# Nanobody substitutions against a Verrucomicrobiota four helix bundle protein

The starting design was a nanobody (VHH) modelled against two helical stretches of a four helix bundle protein from Verrucomicrobiota.

Target sequence: MIESATKKTSTRDHLERSGDSVALNIAEGNGKFSRKDRARFFQIAHGSALEAAACLDLLVARHCCAADAIVKGKTILEEIVRMLFVMLDQLDCRIAEDSAEYGEIADEKEEVEED

Starting nanobody: QVQLQESGGGLVQAGGSLRLSCTTSGFTFSIIFLSWFRQAPGEEREFVGAIFAAYGYIYYADSVKGRFTISRDNAKNTFYLQMNSLKTEDTAVYYCAAMVLDSRTGLYYNYWGQGTQVTVSS

The predicted pose of the binder on its target:
């Protein structure tokens, strides 16, 4: 059994897919009217951004590139993650994440904007 | 009031090229992310490509990679979709959508253009 185990190639493919998923899911969420649908896509983009950042770290850890080669990419991904966090908070996506909290029913259209 | 206006649509023969523009107007919001979508009659809206304006990072749908190019003219607050090697299946209404940041409130908003028709004839 001969295997050309190229972790470098596999990780680069994973990074590419994760990066594409970030862009595609932000775009899809941007194109939806329903707050629930928008949040779903932004949550996927958020996870993909974290995954892409992990792929960059793996490339360095496996000596596929120097640490300074990923600095720009990591910075961009961190900013995307912060943006998605704010956007998800705006959509009140915490209602979906609070399913385990005291069994509250969140069917009210209460805006938590300010005051 | 922020508005997005697409322009540059029209009729073109297969194999031809067309350049769409998305121009912003209204008030001073930072455009963070701009997407192009298209919708053919009876079909769902389809992602075409997008640009993170602040970073110049650009993504394309597989169906248009290598044929379409997104670019920006910062001086004119205009984004472009250059469409080359057009096919009949590219016939659709093309929309731009922008995600903007209101720096005063820290809130993000989405805006849509009205669309521009692109028709590719064989």
């Amino acid at each position: 059994m001969i295997e050309s185990a190229t972790k470098k190639t596999s990780t680069r493919d994973h990074l590419e897919r994760s990066g594409d998923s970030v862009a595609l899911n932000i775009a899809e969420g941007n194109g939806k009217f329903s707050r629930k649908d928008r949040a779903r896509f932004f949550q996927i983009a958020h996870g993909s951004a974290l995954e892409a950042a992990a792929c960059l770290d793996l490339l360095v850890a496996r000596h596929c590139c120097a640490a300074d080669a990923i600095v720009k990419g990591k910075t961009i991904l961190e900013e995307i993650v912060r943006m998605l966090f704010v956007m998800l908070d705006q959509l009140d996506c915490r209602i979906a994440e609070d399913s385990a909290e005291y069994g509250e029913i969140a069917d009210e259209k209460e805006e938590v904007e300010e005051d | 009031q922020v508005q997005l206006q697409e322009s540059g649509g029209g009729l073109v023969q297969a194999g031809g090229s067309l350049r769409l523009s998305c121009t912003t107007s209204g008030f001073t919001f930072s455009i963070i992310f701009l997407s192009w979508f298209r919708q053919a009659p009876g079909e769902e809206r389809e992602f075409v490509g997008a640009i993170f304006a602040a970073y110049g990072y650009i993504y394309y749908a597989d169906s248009v990679k290598g044929r379409f190019t997104i670019s920006r003219d910062n001086a004119k607050n205009t984004f472009y979709l250059q469409m080359n090697s057009l096919k009949t299946e590219d016939t659709a209404v093309y929309y731009c959508a922008a995600m903007v940041l209101d720096s005063r409130t820290g809130l993000y908003y989405n805006y849509w253009g009205q669309g521009t028709q692109v028709t590719v004839s064989s």

Structures and outcomes were computed rather than measured, with effects on binding inferred from predicted complexes. Numbering is sequential along each chain and follows no antibody scheme.

Binder Phe33 and Tyr59, with framework residues Phe37, Phe47 and Trp112, covered the target from Gly19 to Gly31. Binder Tyr55, Leu107 and Tyr108 lay along the other stretch, from Ile76 to Gln90. Phe52 in CDR2 and Met99 in CDR3 bridged the two. Each candidate was made from, and compared with, the best design so far, called the template.

## The Asn30 site and the CDR2 aromatics

Ile32Val + Ser103Arg + Asn110Leu changed an isoleucine that grazed target Met83, a serine with no steady contact, and an asparagine hydrogen-bonded to target Asn30. The candidate came out ahead in the prediction and became the template. Leu110 rested against Asn30 without the hydrogen bond, while the other two positions gained no contacts. Nonpolar packing at 110 may have helped, though this candidate alone could not show it.

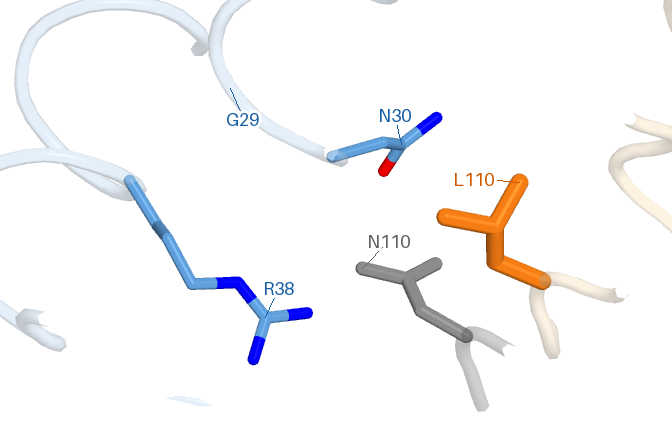
Asn110Leu beside target Asn30 and Arg38, with the old side chain gray, the new one orange and target residues blue. Here and below, any dashes link polar atoms that lie close in one sampled model; the discussion ignores those that don't recur across predictions.

Tyr55Ile replaced a ring that lay against target Thr75, Ile76 and Glu79 and hydrogen-bonded to the glutamate. The modelled interface deteriorated, and the binder could not be placed reliably. Isoleucine is shorter and has no hydroxyl, so it probably could not reproduce those interactions.

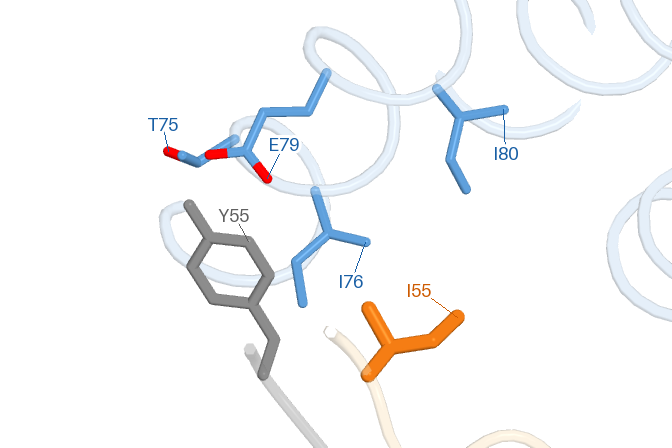
Tyr55Ile with target Thr75, Ile76 and Glu79.

Phe33Tyr + Phe52Lys altered the rings touching target Ile26 and Ile80, respectively. This candidate fell far behind in the prediction, with no dependable pose. Placing a charged lysine against a hydrophobic patch was a plausible cause, but the two effects were not separated here.

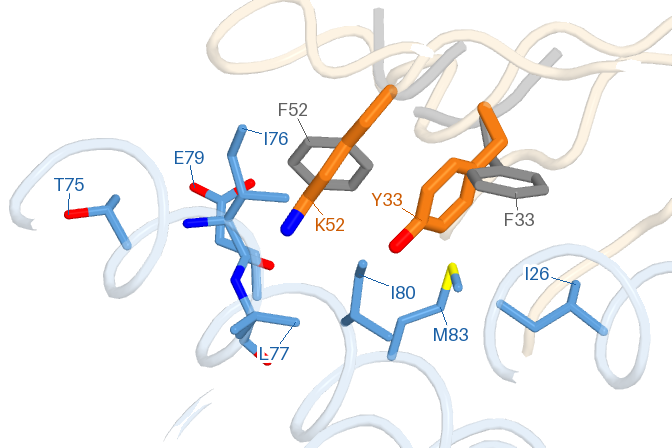
Phe33Tyr + Phe52Lys laid onto the template's pose, near target Ile26 and Ile80.

In Phe52Leu + Tyr59Arg + Leu107Val, the outgoing phenylalanine touched target Ile80, the tyrosine Asp20 and Ala23, and the leucine Gln90. The prediction put it behind the template and left its placement uncertain. Removing two rings and shortening a third side chain may have cost too much packing surface.

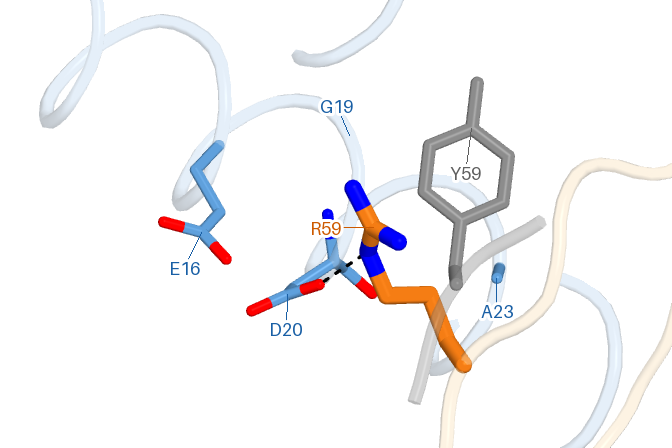
Tyr59Arg with target Glu16, Asp20 and Ala23.

Leu110Asn restored the original residue where leucine leaned on target Asn30. The modelled interface deteriorated. The binder shifted, and Asn110 only brushed target Asn30 and Arg38. This isolated reversal supported keeping leucine, whose nonpolar surface probably seated the loop more steadily.

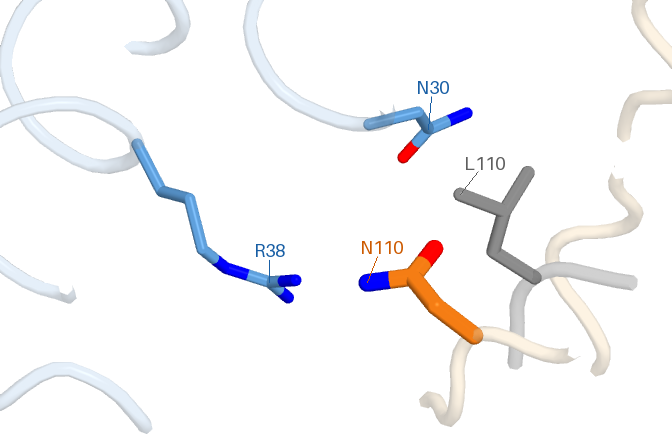
Leu110Asn with target Asn30 and Arg38.

## Between the helices and along their flanks

Met99Asn put a short amide in place of a side chain lying against target Met83 and Met87. It came out ahead in the prediction and was carried forward. Asn99 hydrogen-bonded to target Asn30 and binder Val32 settled against Met83, although binder Tyr55 lost its bond to target Glu79. Amides can both donate and accept hydrogen bonds, so Asn99 may have supplied a polar partner that Asn30 lacked.

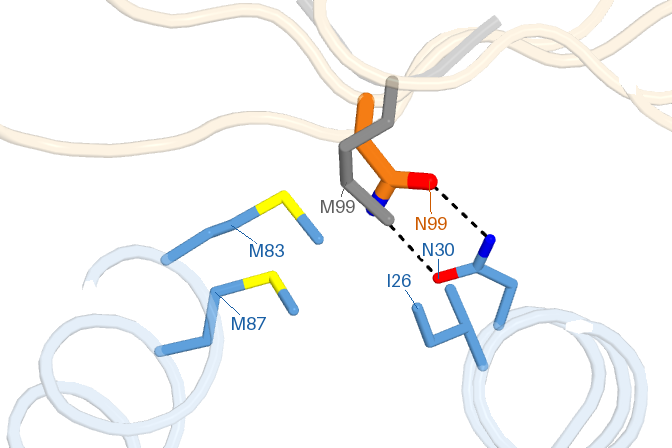
Met99Asn among target Ile26, Asn30, Met83 and Met87.

Ala54Gly + Leu101Gly removed a methyl group that skimmed target Glu79 and a leucine side chain with no lasting target contact. The modelled interface improved, and both glycines joined the template. Gly54 made only slight contact with target Ile76, but elsewhere binder Val32 reached target Glu79, Phe52 reached target Val22, and Tyr57 bonded to the backbone of target Asp20. Contacts from binder Phe47 to target Leu24 and from Tyr55 to target Thr75 were lost. Glycine's backbone freedom may have let the loops settle, though neither substitution was tested alone.

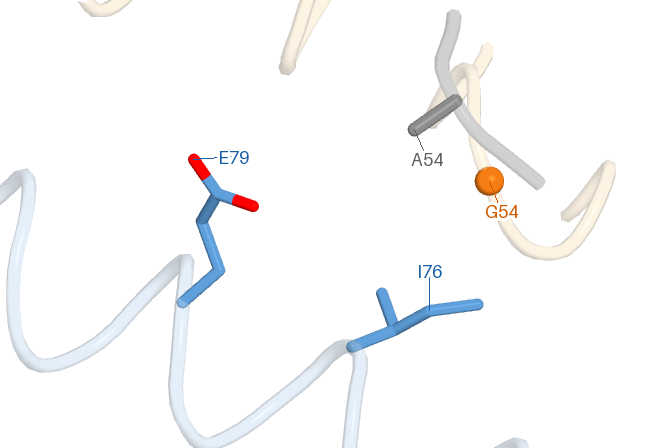
Ala54Gly near target Ile76 and Glu79.

Val32Asp + Phe33Tyr + Tyr109Lys changed a valine on target Glu79 and Met83, a ring on Ala23, Ile26 and Ala27, and a tyrosine that grazed Glu114. The candidate came out far behind in the prediction. In a shifted pose, Tyr33 bonded to the backbone of target Ala23, while neither Asp32 nor Lys109 held a steady contact. Repulsion between Asp32 and target Glu79 was a likely contributor.

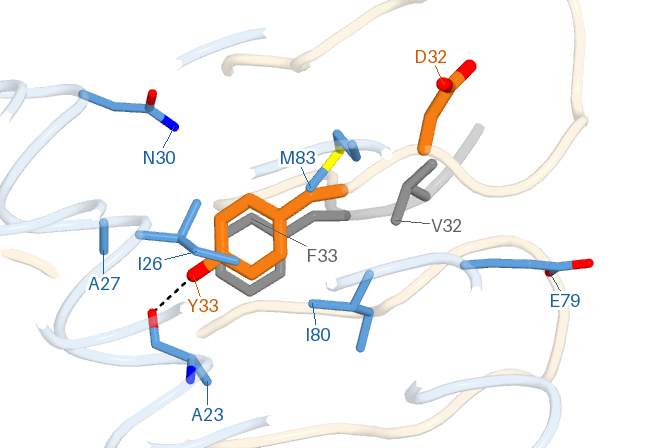
Val32Asp + Phe33Tyr with target Ala23, Ile26, Glu79 and Met83.

Asn99Gln lengthened the amide that bonded to target Asn30 and touched Met83. The modelled interface deteriorated. Gln99 kept both interactions and reached target Met87, but binder Val32 lost contact with target Glu79, and Tyr108 with target Arg82. The extra methylene seemed to disturb the fit of neighbouring residues.

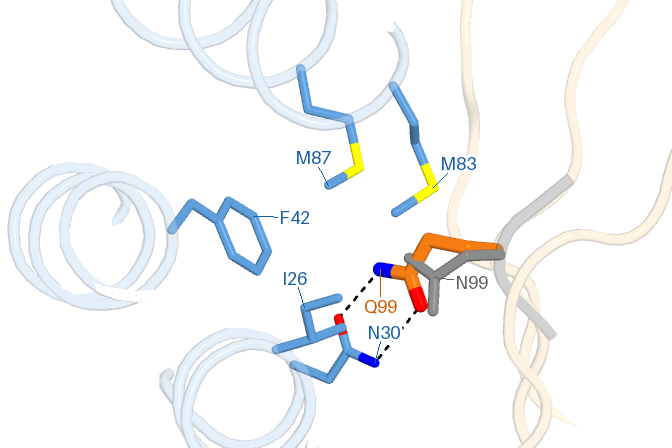
Asn99Gln with target Asn30, Met83 and Met87.

Gly54Asp + Tyr55Arg + Leu110Gly replaced a glycine just touching target Ile76, a ring on Gly73 and Ile76, and the leucine on Asn30. A large deterioration of the modelled interface followed. The binder moved, leaving Asp54 without a steady partner, Arg55 grazing target Lys72 and Gly110 scarcely meeting Asn30. Lost packing at both 55 and 110 could explain this, perhaps worsened by bringing arginine near a lysine.

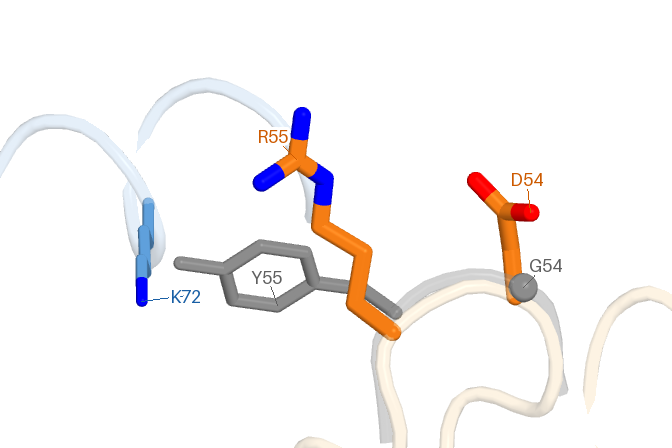
Gly54Asp + Tyr55Arg near target Lys72, with the old binder laid onto the new pose.

## The helix from Glu16 to Gly31

Tyr57Arg exchanged a residue that lay on target Gly19 and hydrogen-bonded to the Asp20 side chain and the backbone of Glu16 and Asp20. The prediction came out about level, so the template kept tyrosine. Arg57 formed a salt bridge with Asp20, which apparently just made up for the interactions given up.

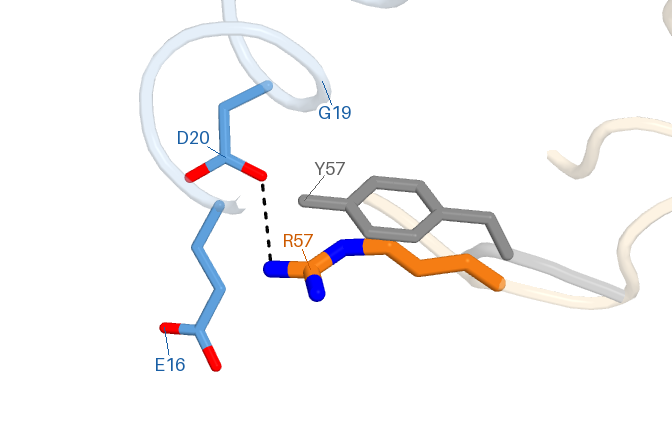
Tyr57Arg with target Glu16, Gly19 and Asp20.

Phe33Tyr, on its own, added a hydroxyl to the ring covering target Ala23, Ile26 and Ala27. The modelled interface held about even, and the substitution was not kept. Tyr33 preserved the packing and bonded to the backbone of both alanines, perhaps only repaying the cost of taking its hydroxyl out of water. This suggested that the earlier setbacks involving Tyr33 depended on the accompanying substitutions.

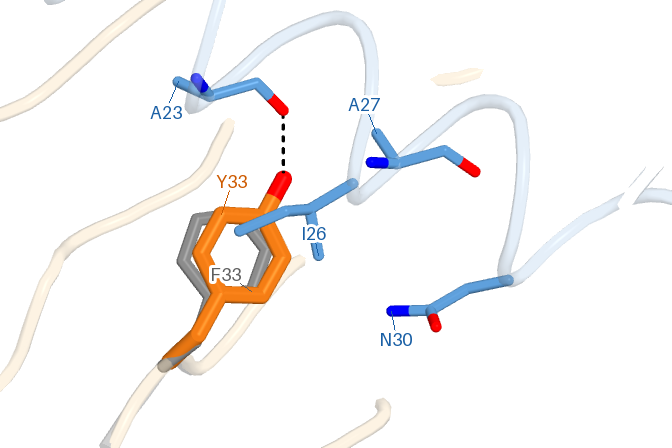
Phe33Tyr against target Ala23, Ile26 and Ala27.

Asn99Met put methionine back where asparagine bonded to target Asn30 and touched Met83. It landed far behind in the prediction, and no reliable pose emerged. Losing the hydrogen bond probably mattered. The gap was larger than in the earlier comparison of these residues, so the glycine-containing loops may have depended more on Asn99.

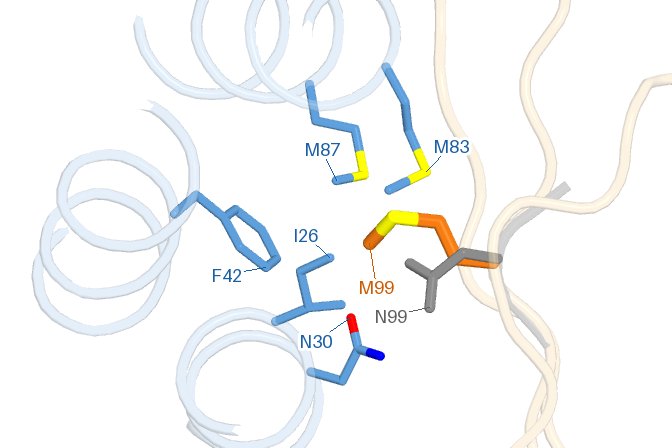
Asn99Met laid onto the template's pose, among target Asn30, Met83 and Met87.

## The surface around Met83

Tyr59Trp + Tyr108Gln + Leu110His involved both helices. Tyr59 had covered target Asp20, Ala23 and Leu24, and Leu110 target Asn30, while Tyr108 spanned target Arg82, Met83, Val86 and Met87, its backbone bonded to Gln90. The modelled interface deteriorated sharply. In the altered pose Trp59 retained only Ala23, Gln108 lost Arg82 but kept the rest, and His110 stayed on Asn30. Binder Phe52 also left target Val22 and Ile26, suggesting a poorer overall fit that could not be assigned to one substitution.

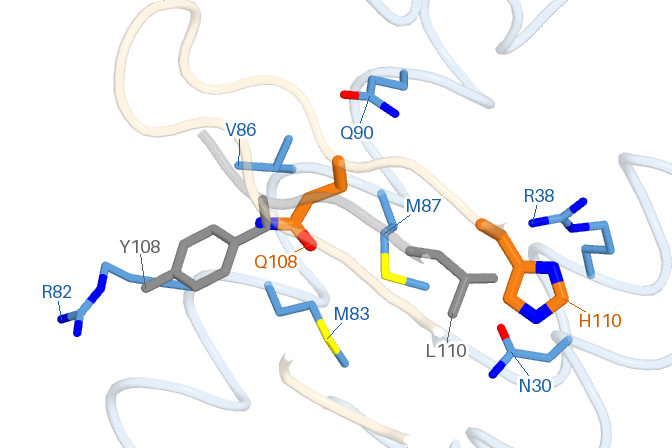
Tyr108Gln + Leu110His with target Asn30, Arg82, Met83, Val86 and Met87.

Asn99Arg brought a long, charged side chain to the position contacting target Asn30 and Met83. The prediction placed it far behind. Arg99 still bonded to Asn30 but now lay on target Met87, and the binder shifted, parting Val32 from target Glu79 and Tyr108 from target Arg82. As with glutamine, the hydrogen bond appeared insufficient when the side chain was too long.

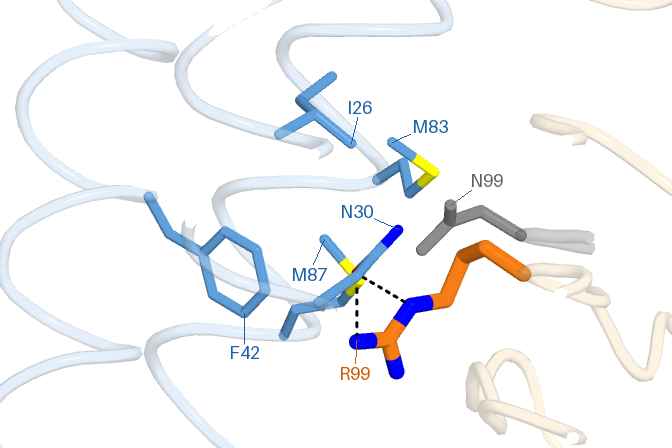
Asn99Arg with target Asn30, Met83 and Met87.

Val32Phe + Gly106His enlarged the valine on target Glu79 and Met83 and a glycine lightly touching Val86. This candidate came out behind in the prediction. Phe32 kept only Met83, and His106 still just brushed Val86. Binder Asn99 lost target Met83 and Tyr108 lost target Arg82, possibly because the new ring crowded the site, though the histidine could have contributed.

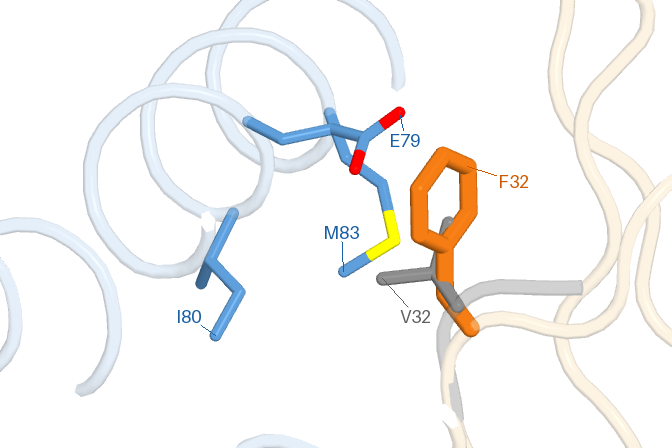
Val32Phe beside target Glu79, Ile80 and Met83.

Val32Leu added a single carbon to the side chain resting on target Glu79 and Met83. The modelled interface deteriorated. Leu32 touched the same residues, so the contacts did not explain the result.

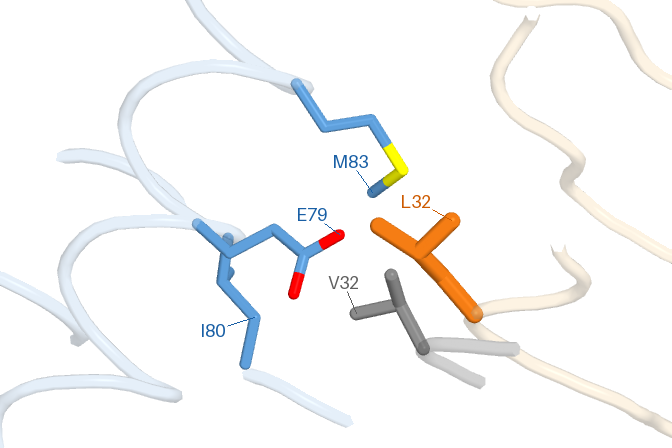
Val32Leu beside target Glu79, Ile80 and Met83.

Tyr55Trp + Asn99Arg + Tyr108Gly changed the ring on target Gly73 and Ile76, the amide bonded to Asn30, and the ring across Arg82, Met83, Val86 and Met87. The candidate came out far behind in the prediction and could not be positioned with confidence. Arg99 had already caused a large setback alone, and stripping the side chain from 108 probably removed useful packing. The tryptophan's effect remained unknown.

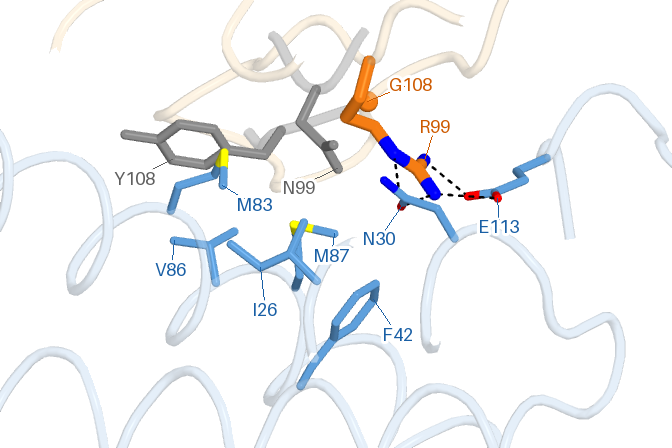
Asn99Arg + Tyr108Gly with target Asn30, Met83, Val86 and Met87.

## The interface as a whole

The best design carried Ile32Val + Ala54Gly + Met99Asn + Leu101Gly + Ser103Arg + Asn110Leu. It came out far ahead of the start in the prediction, with an interface modelled at moderate confidence.

Final nanobody: QVQLQESGGGLVQAGGSLRLSCTTSGFTFSIVFLSWFRQAPGEEREFVGAIFAGYGYIYYADSVKGRFTISRDNAKNTFYLQMNSLKTEDTAVYYCAANVGDRRTGLYYLYWGQGTQVTVSS

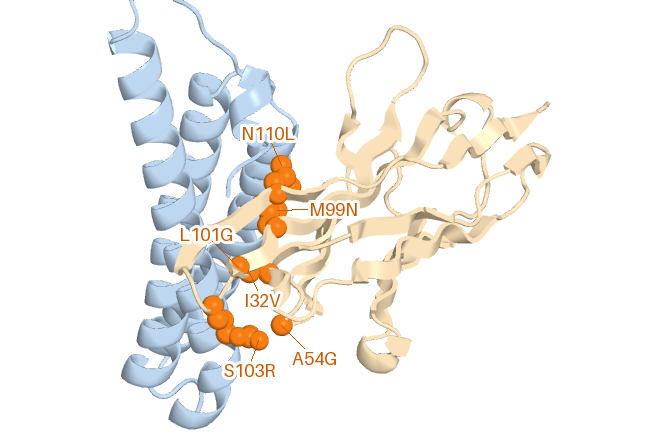
The whole final complex, with the target pale blue, the binder pale orange and the side chains that differ from the start as orange spheres.

Around target Asn30, the predictions favored a short amide at binder position 99 and a nonpolar leucine at 110, both supported by single substitutions. They preferred compact valine to leucine at 32, against target Glu79 and Met83, and tyrosine to isoleucine at 55, over target Ile76. Glycines at 54 and 101 helped as a pair. Binder aromatics carried much of the remaining interface: Phe33, Phe37, Phe47, Tyr57 and Tyr59 on the first helix, Tyr108 on the second and Phe52 across both. Tyrosine at 33 and arginine at 57 were tolerated without gain.

The predictions disfavored longer side chains at 99, even those that kept the hydrogen bond. On the weaker evidence of combined substitutions, they also argued against charges at 32, 52 or 55 and against giving up the rings at 52, 59 or 108.